# Minibinder swaps against a Kallipyga GntR family regulator

The target is a GntR family transcriptional regulator from Kallipyga.

Target sequence: MTKTKAVFETVQDQILEDLLSGVYQAGDPVPDRESLRMAFRTNTETIDRAIQGLEARGLICREGEGLAFTRDGDRMALAREDLVQGHFQDFLDRARKLGMDDGEIRRFVLNKGGFHDQARG

Starting binder: MSAERFLRAARDFLRSRRPVFLPREERRRAAARLRGEPPPTPEEVAEAWRREARATLRILLERSRALA

Predicted starting complex, target first:
Amino acid sequence: MTKTKAVFETVQDQILEDLLSGVYQAGDPVPDRESLRMAFRTNTETIDRAIQGLEARGLICREGEGLAFTRDGDRMALAREDLVQGHFQDFLDRARKLGMDDGEIRRFVLNKGGFHDQARG
Amino acid sequence: MSAERFLRAARDFLRSRRPVFLPREERRRAAARLRGEPPPTPEEVAEAWRREARATLRILLERSRALA
Repeated sequence: MTKTKAVFETVQDQILEDLLSGVYQAGDPVPDRESLRMAFRTNTETIDRAIQGLEARGLICREGEGLAFTRDGDRMALAREDLVQGHFQDFLDRARKLGMDDGEIRRFVLNKGGFHDQARG
Repeated sequence: MSAERFLRAARDFLRSRRPVFLPREERRRAAARLRGEPPPTPEEVAEAWRREARATLRILLERSRALA
């Protein structure tokens, strides 16, 4: 069964991807709600829910009068693993619906796809 | 179908199902402005992208090895 994400979960994941890729810096203040609303083209309730989710995961923390992105590299590494695992699972679900079995998927990703596609030699 | 074409199609398919946000580079420039910094140079952006891509690919390959 294909999992359907709520809009706020998609925004949450994108904010996390922006942090992991350096769009937002570790330890920096989280942009205010209006800035995030414009960046992610959504409403304040969705932004608030996305931020609350990241806060509950310890990826956004209260500092002083506002919120800041975590400086905890281990927590960021775990979040990257979870994010990538979720995207991988979505890919697998769709590939299986198209008739691929796990062995076929594994073979194509490991042997014929990936970062550099060289013959084994 | 080659593995590269399959992987590209799968990546494009997954990307096409995301909500439309401002482009990532526009978000990057806006974030730099909020920090009071100049926008990153094209080379800085390319290096950040390569670093993120390598980290993501490593995880994907590891998970693919675990498939039955």

All structures and outcomes are computed rather than measured, with each change's effect inferred from a predicted complex.

## Binder positions 19 and 59 and the helices around them

The first mutant carries P19Q, and predicted affinity increases sharply. Proline and glutamine at this helix 1 position both touch target Thr10, so the local contact explains little. Elsewhere, binder Arg5, Phe6 and Arg8 gain packing on target Met100, Val109 and Leu98, respectively, and binder Arg17 leaves the like-charged target Arg94. Removing proline may let the helix settle differently. This mutant becomes the baseline, the design that further swaps build on.

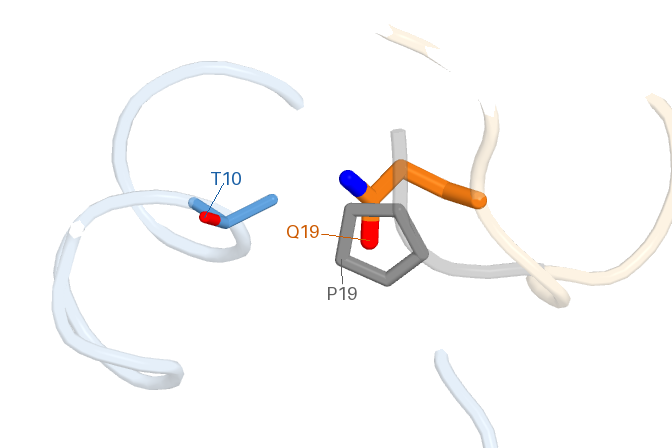
P19Q beside target Thr10, with the old side chain gray, the new one orange and target residues blue. Here and below, any dashes link polar atoms that lie close in one sampled model; a bond that most other predictions lack is treated as absent in the text.

Together, R5K, Q19P and S64L rank far worse than the baseline. Binder Lys5 keeps the arginine's hydrogen bond to the backbone of target Leu98 but loses Met100. The restored proline only grazes target Thr10, while Leu64 in helix 2 trades target Leu110 for Phe88. Undoing P19Q is a plausible cause, though the swaps are not separated.

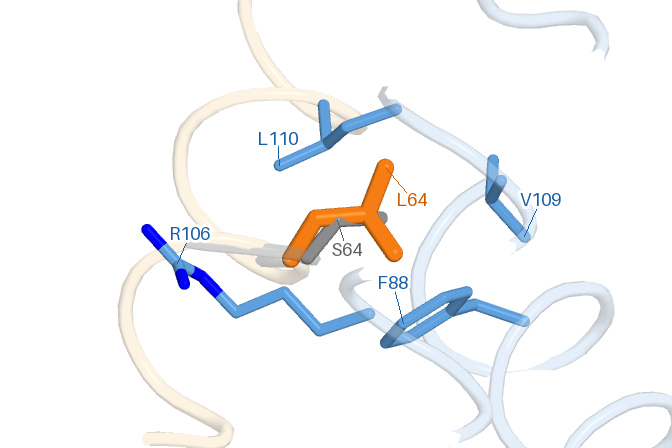
S64L with target Phe88, Arg106, Val109 and Leu110.

I59D is expected to hurt badly. Binder Ile59, in helix 2, lies against target Arg80, Glu81 and Val84, and with aspartate the model finds no reliable placement for the binder. A short, negative side chain probably suits neither the nonpolar valine nor the neighboring glutamate.

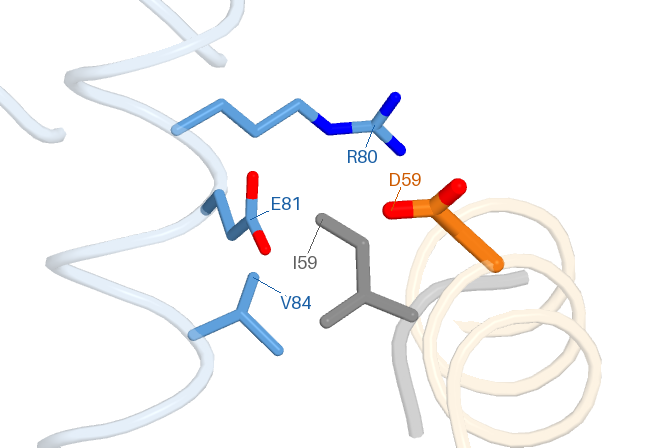
I59D with target Arg80, Glu81 and Val84.

With R8Q, L57K and S64L, predicted affinity is lower. Binder Gln8 still touches target Leu98, Lys57 finds target Phe115, and Leu64 adds target Phe88 and Arg106 to the serine's contacts. Meanwhile, binder Arg17 loses its salt bridge to target Glu17. The added packing brings no net benefit, and no single swap can be blamed.

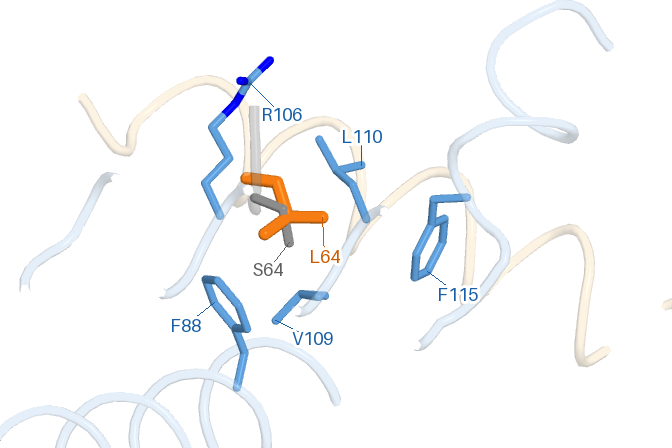
S64L among target Phe88, Arg106, Val109, Leu110 and Phe115.

The mutant combining Q19P, R33L and I59T ranks much worse, and its position on the target is uncertain. Binder Arg33 has no consistent target contact to lose. The other swaps return proline to helix 1 and put a polar group against target Val84, either of which could matter.

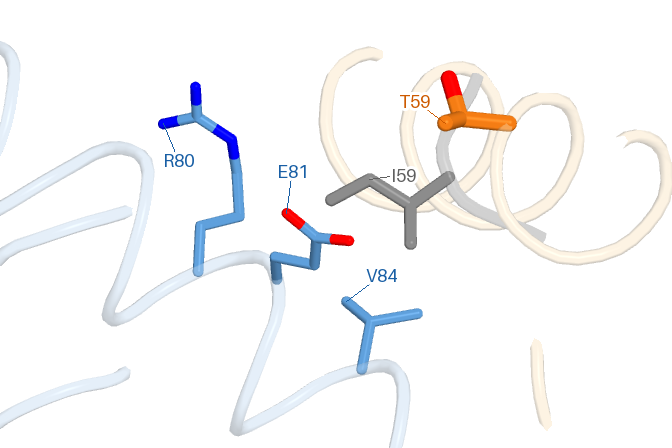
I59T with target Arg80, Glu81 and Val84.

On its own, I59T decreases predicted affinity steeply, again leaving no dependable pose. Threonine branches like isoleucine but is shorter and carries a hydroxyl. Taken with the aspartate result, this suggests that the surface around target Val84 needs more nonpolar cover than either provides.

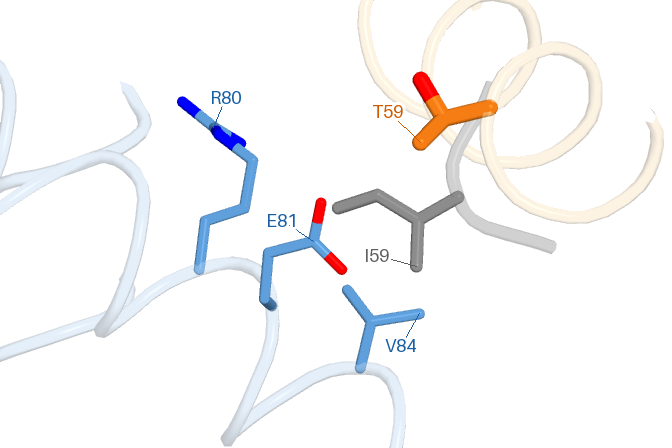
I59T laid onto the earlier design's pose, beside target Arg80, Glu81 and Val84.

## The target's Asp18 and Ser21 surface

Predicted affinity is far lower with R27P. Binder Arg27, in helix 1, forms a salt bridge with target Asp18 and rests on Gln14, Ala39 and Phe40. Proline has neither the charge nor the reach for this and may also bend the helix. The mutant has no well-defined docking position.

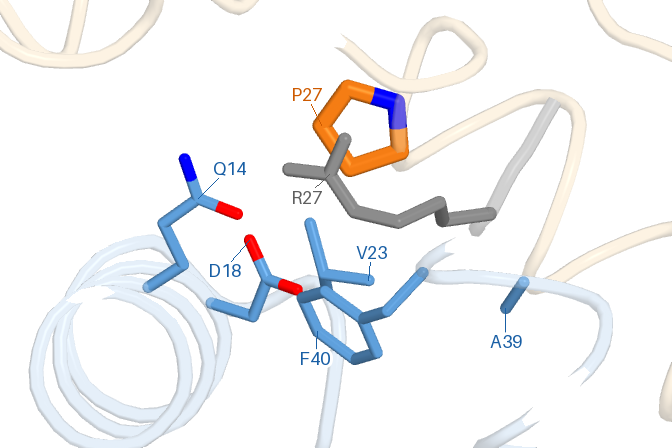
R27P with target Gln14, Asp18, Val23, Ala39 and Phe40.

D12F, R28Y and E52Q in combination are expected to hurt a great deal. In the baseline, binder Asp12 just brushes target Arg94, and Glu52 touches target Ser21. Binder Arg28 hydrogen-bonds to that serine's backbone and lies on target Val23. Losing the arginine could be costly, but the mutant's pose is too uncertain to single out a cause.

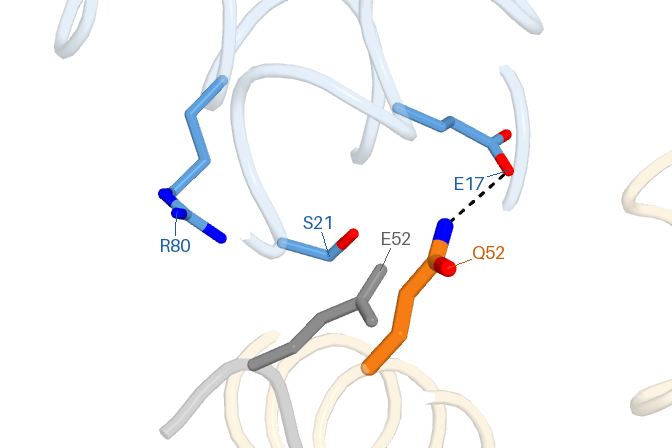
E52Q near target Glu17, Ser21 and Arg80.

## The nonpolar patch around target Phe91

F6Y ranks far worse. Binder Phe6, early in helix 1, sits among target Phe91, Met100, Phe108 and Val109. Tyrosine keeps only Met100 from that group and touches Glu104 instead. Its hydroxyl is probably hard to bury here, which would draw the ring toward a more polar spot.

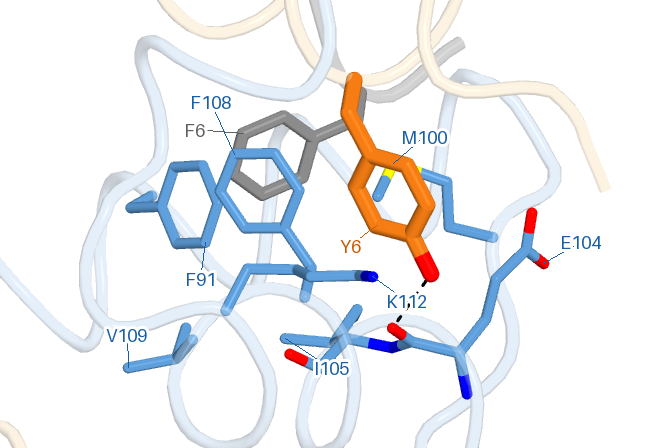
F6Y with target Phe91, Met100, Glu104, Phe108 and Val109.

With F6W, predicted affinity also decreases greatly. Tryptophan retains target Phe91, Met100 and Phe108 but misses Val109. That small change in contacts hardly explains so large a drop, though both aromatic replacements suggest little room for anything bigger than phenylalanine.

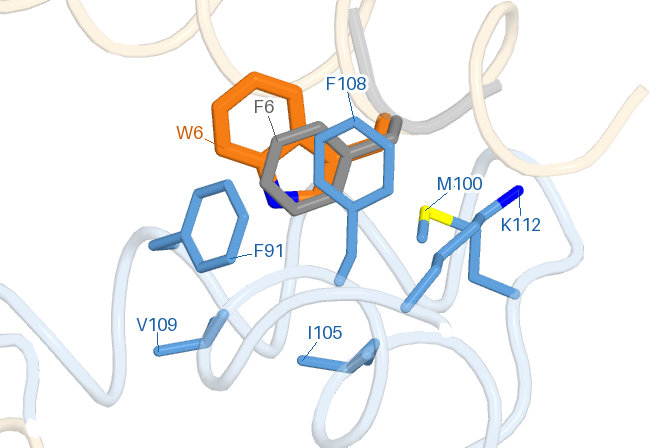
F6W with target Phe91, Met100, Phe108 and Val109.

## The target's Arg94 and Phe88

For D12N, S16A and R63N together, predicted affinity is much higher. Binder Asn12 remains at the fringe of target Arg94, and Ala16 gives up the serine's hydrogen bond to it. In helix 2, Asn63 keeps target Phe88 but loses the arginine's salt bridge to Glu81 and hydrogen bond to Gln85.

Elsewhere, binder Phe6 gains target Ile105, Phe13 packs on target Arg94, and Arg5 hydrogen-bonds to the backbone of target Gly99. Binder Gln19 and Phe21 leave target Thr10. A better seating of the start of helix 1 may outweigh the lost bonds, but no swap can take individual credit. All three are carried into the new baseline.

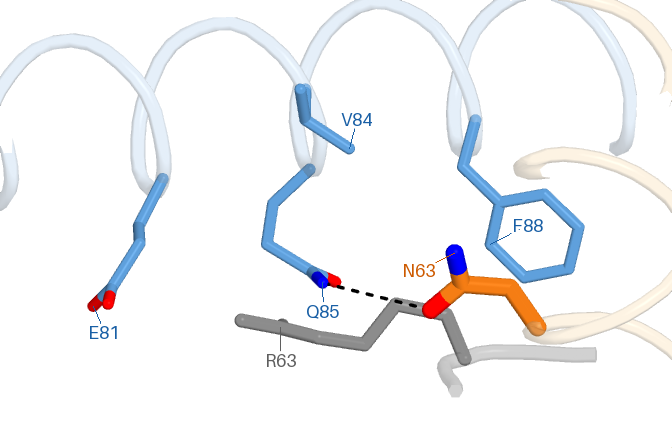
R63N with target Glu81, Val84, Gln85 and Phe88.

N63M is expected to hurt severely. Binder Asn63 rests on target Phe88, yet methionine, normally a good partner for an aromatic ring, leaves the complex without a convincing pose. The contacts do not explain this. Length alone seems unlikely, since earlier designs accommodate arginine here.

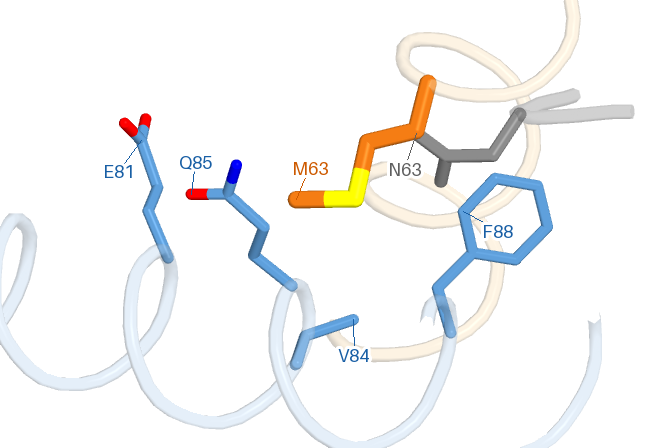
N63M with target Glu81, Val84, Gln85 and Phe88.

Predicted affinity decreases markedly with A9P. Binder Ala9, in helix 1, fits against target Phe91, Arg94 and Ala95. Proline keeps Ala95 but shifts to Leu98 and Met100, and binder Phe6 loses target Ile105. Proline cannot donate a backbone hydrogen bond, so it may distort this closely packed stretch.

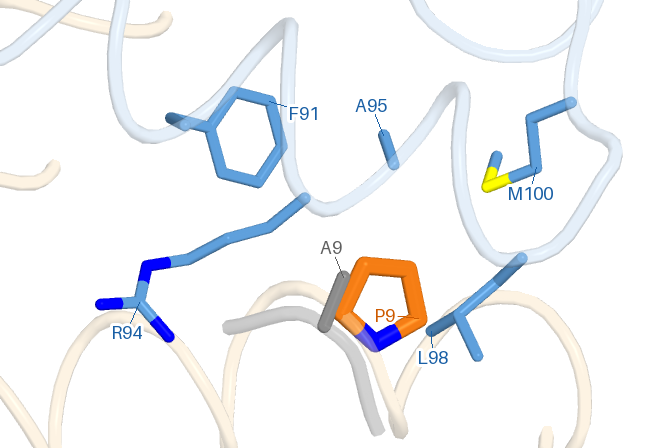
A9P with target Phe91, Arg94, Ala95, Leu98 and Met100.

L67N ranks much worse than the baseline. Binder Leu67, in the tail after helix 2, nestles among target Phe88, Leu92, Asp102, Ile105 and Arg106, and its backbone hydrogen-bonds to Arg106. Asparagine holds no lasting contact with the target. It is similar in size but polar, which suggests that burying a nonpolar side chain anchors the tail.

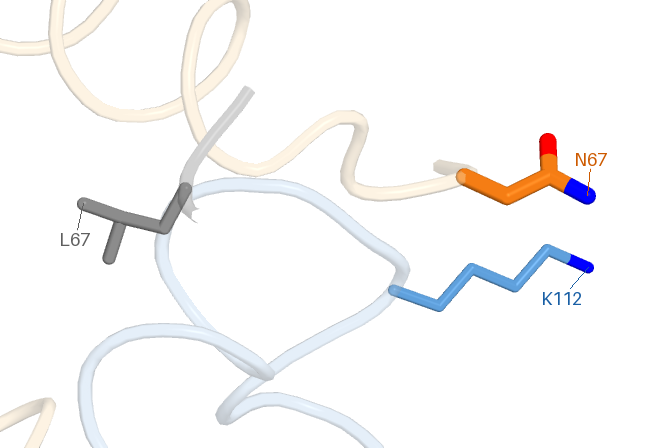
L67N near target Lys112, with the old binder laid onto the new pose.

## The target's acidic surface and nonpolar patch

Combining R24K, R27Y and I59L makes predicted affinity far lower, and the model cannot place the binder with confidence. In the baseline, binder Arg24 and Arg27 form salt bridges with target Glu17 and Asp18, respectively, while Ile59 covers target Val84. Tyrosine removes a positive charge and is a natural suspect, but the more conservative swaps may contribute too.

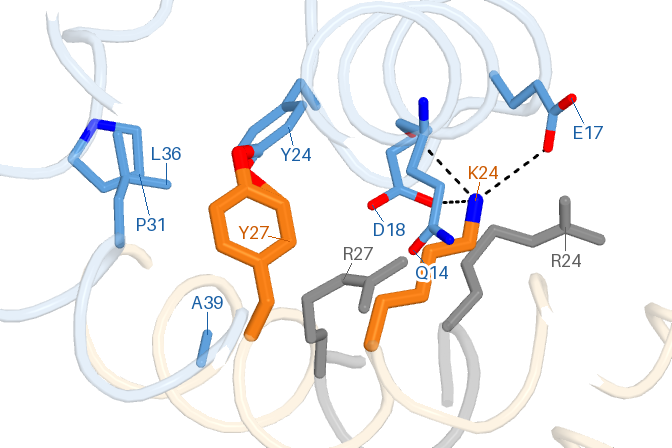
R27Y and R24K with target Gln14, Glu17, Asp18, Tyr24 and Ala39.

S64I is expected to hurt heavily. Binder Ser64 sits against target Phe88 and Val109, and isoleucine yields no trustworthy pose. Leucine mutants do dock, so the trouble may be isoleucine's branching close to the helix backbone rather than bulk alone.

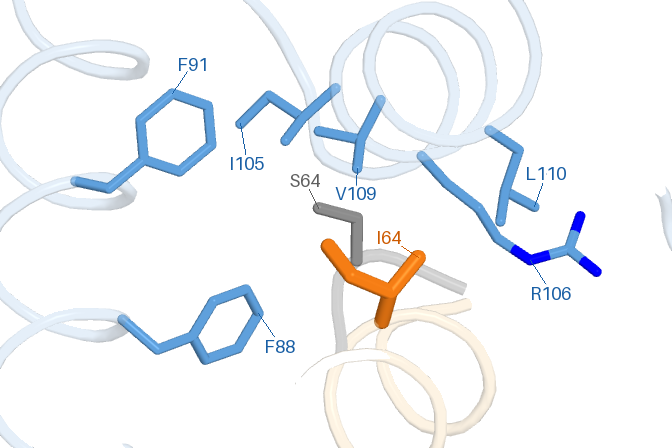
S64I with target Phe88, Phe91, Ile105, Arg106, Val109 and Leu110.

With F6I, N63R and S64L, predicted affinity is about unchanged. Binder Ile6 keeps target Phe91, Met100 and Phe108, trading Ile105 and Val109 for Phe115. Binder Leu64 spreads across target Phe88, Phe91, Ile105, Phe108 and Phe115, while Arg63 regains its bonds to target Glu81 and Gln85. The larger residue at 64 may fill space freed by the smaller one at 6, though no mutant tests that pair alone. The baseline stays as it is.

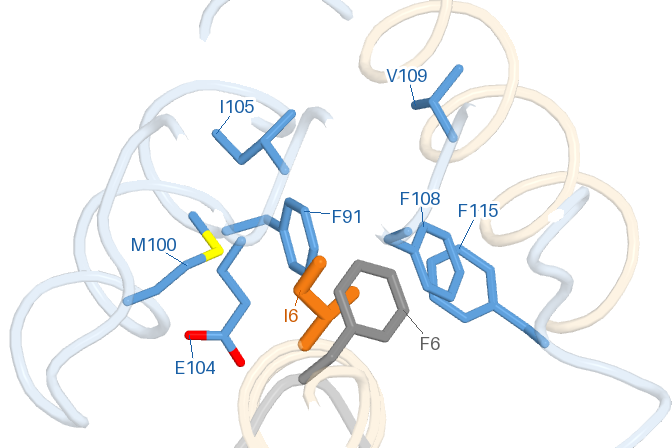
F6I with target Phe91, Met100, Ile105, Phe108, Val109 and Phe115.

A9V ranks worse, though by less than A9P. Valine keeps the alanine's contacts with target Phe91, Arg94 and Ala95 and adds Leu98, but binder Arg5 loses its own contact with Leu98. Both replacements suggest that this tight helical position prefers a small residue that readily forms a helix.

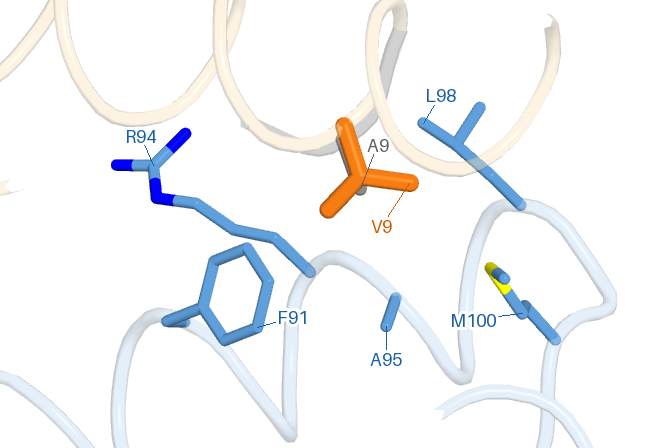
A9V with target Phe91, Arg94, Ala95, Leu98 and Met100.

## The resulting interface

The best design overall carries D12N, S16A, P19Q and R63N. It ranks far better than the starting binder, and its interface is predicted with confidence.

Final binder: MSAERFLRAARNFLRARRQVFLPREERRRAAARLRGEPPPTPEEVAEAWRREARATLRILLENSRALA

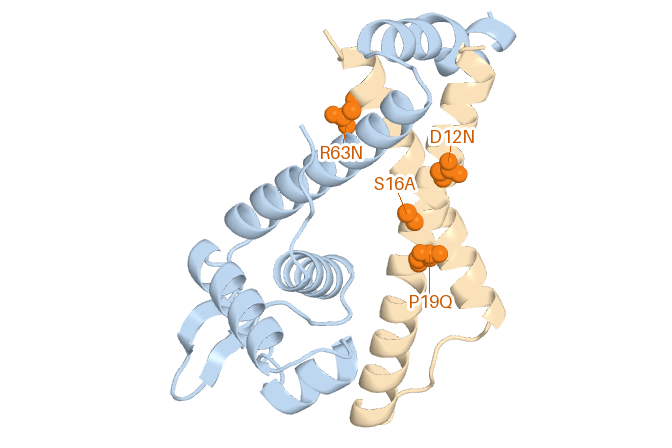
The whole final complex, with the target pale blue, the binder pale orange and side chains that differ from the start as orange spheres.

The predictions favor close nonpolar packing on the target surface around Phe88, Phe91, Met100, Ile105 and Val109. On the binder, that means phenylalanine at 6, alanine at 9 and leucine at 67, with isoleucine at 59 covering target Val84. Isoleucine at 6 is tolerated in a mutant that also has Arg63 and Leu64. Otherwise, serine is the best-supported choice at 64. Position 63 accommodates asparagine or arginine, depending on the accompanying swaps.

At the polar end, the favored design keeps binder Arg24 and Arg27 against target Glu17 and Asp18, and binder Arg28 against target Ser21. Of these arginines, only Arg27 is replaced on its own, and only by proline.

The predictions disfavor proline at binder positions 9, 19 and 27, larger aromatics at 6, and short polar side chains at 59 and 67. Valine at 9, methionine at 63 and isoleucine at 64 also rank worse, so extra nonpolar bulk is no dependable route to higher predicted affinity.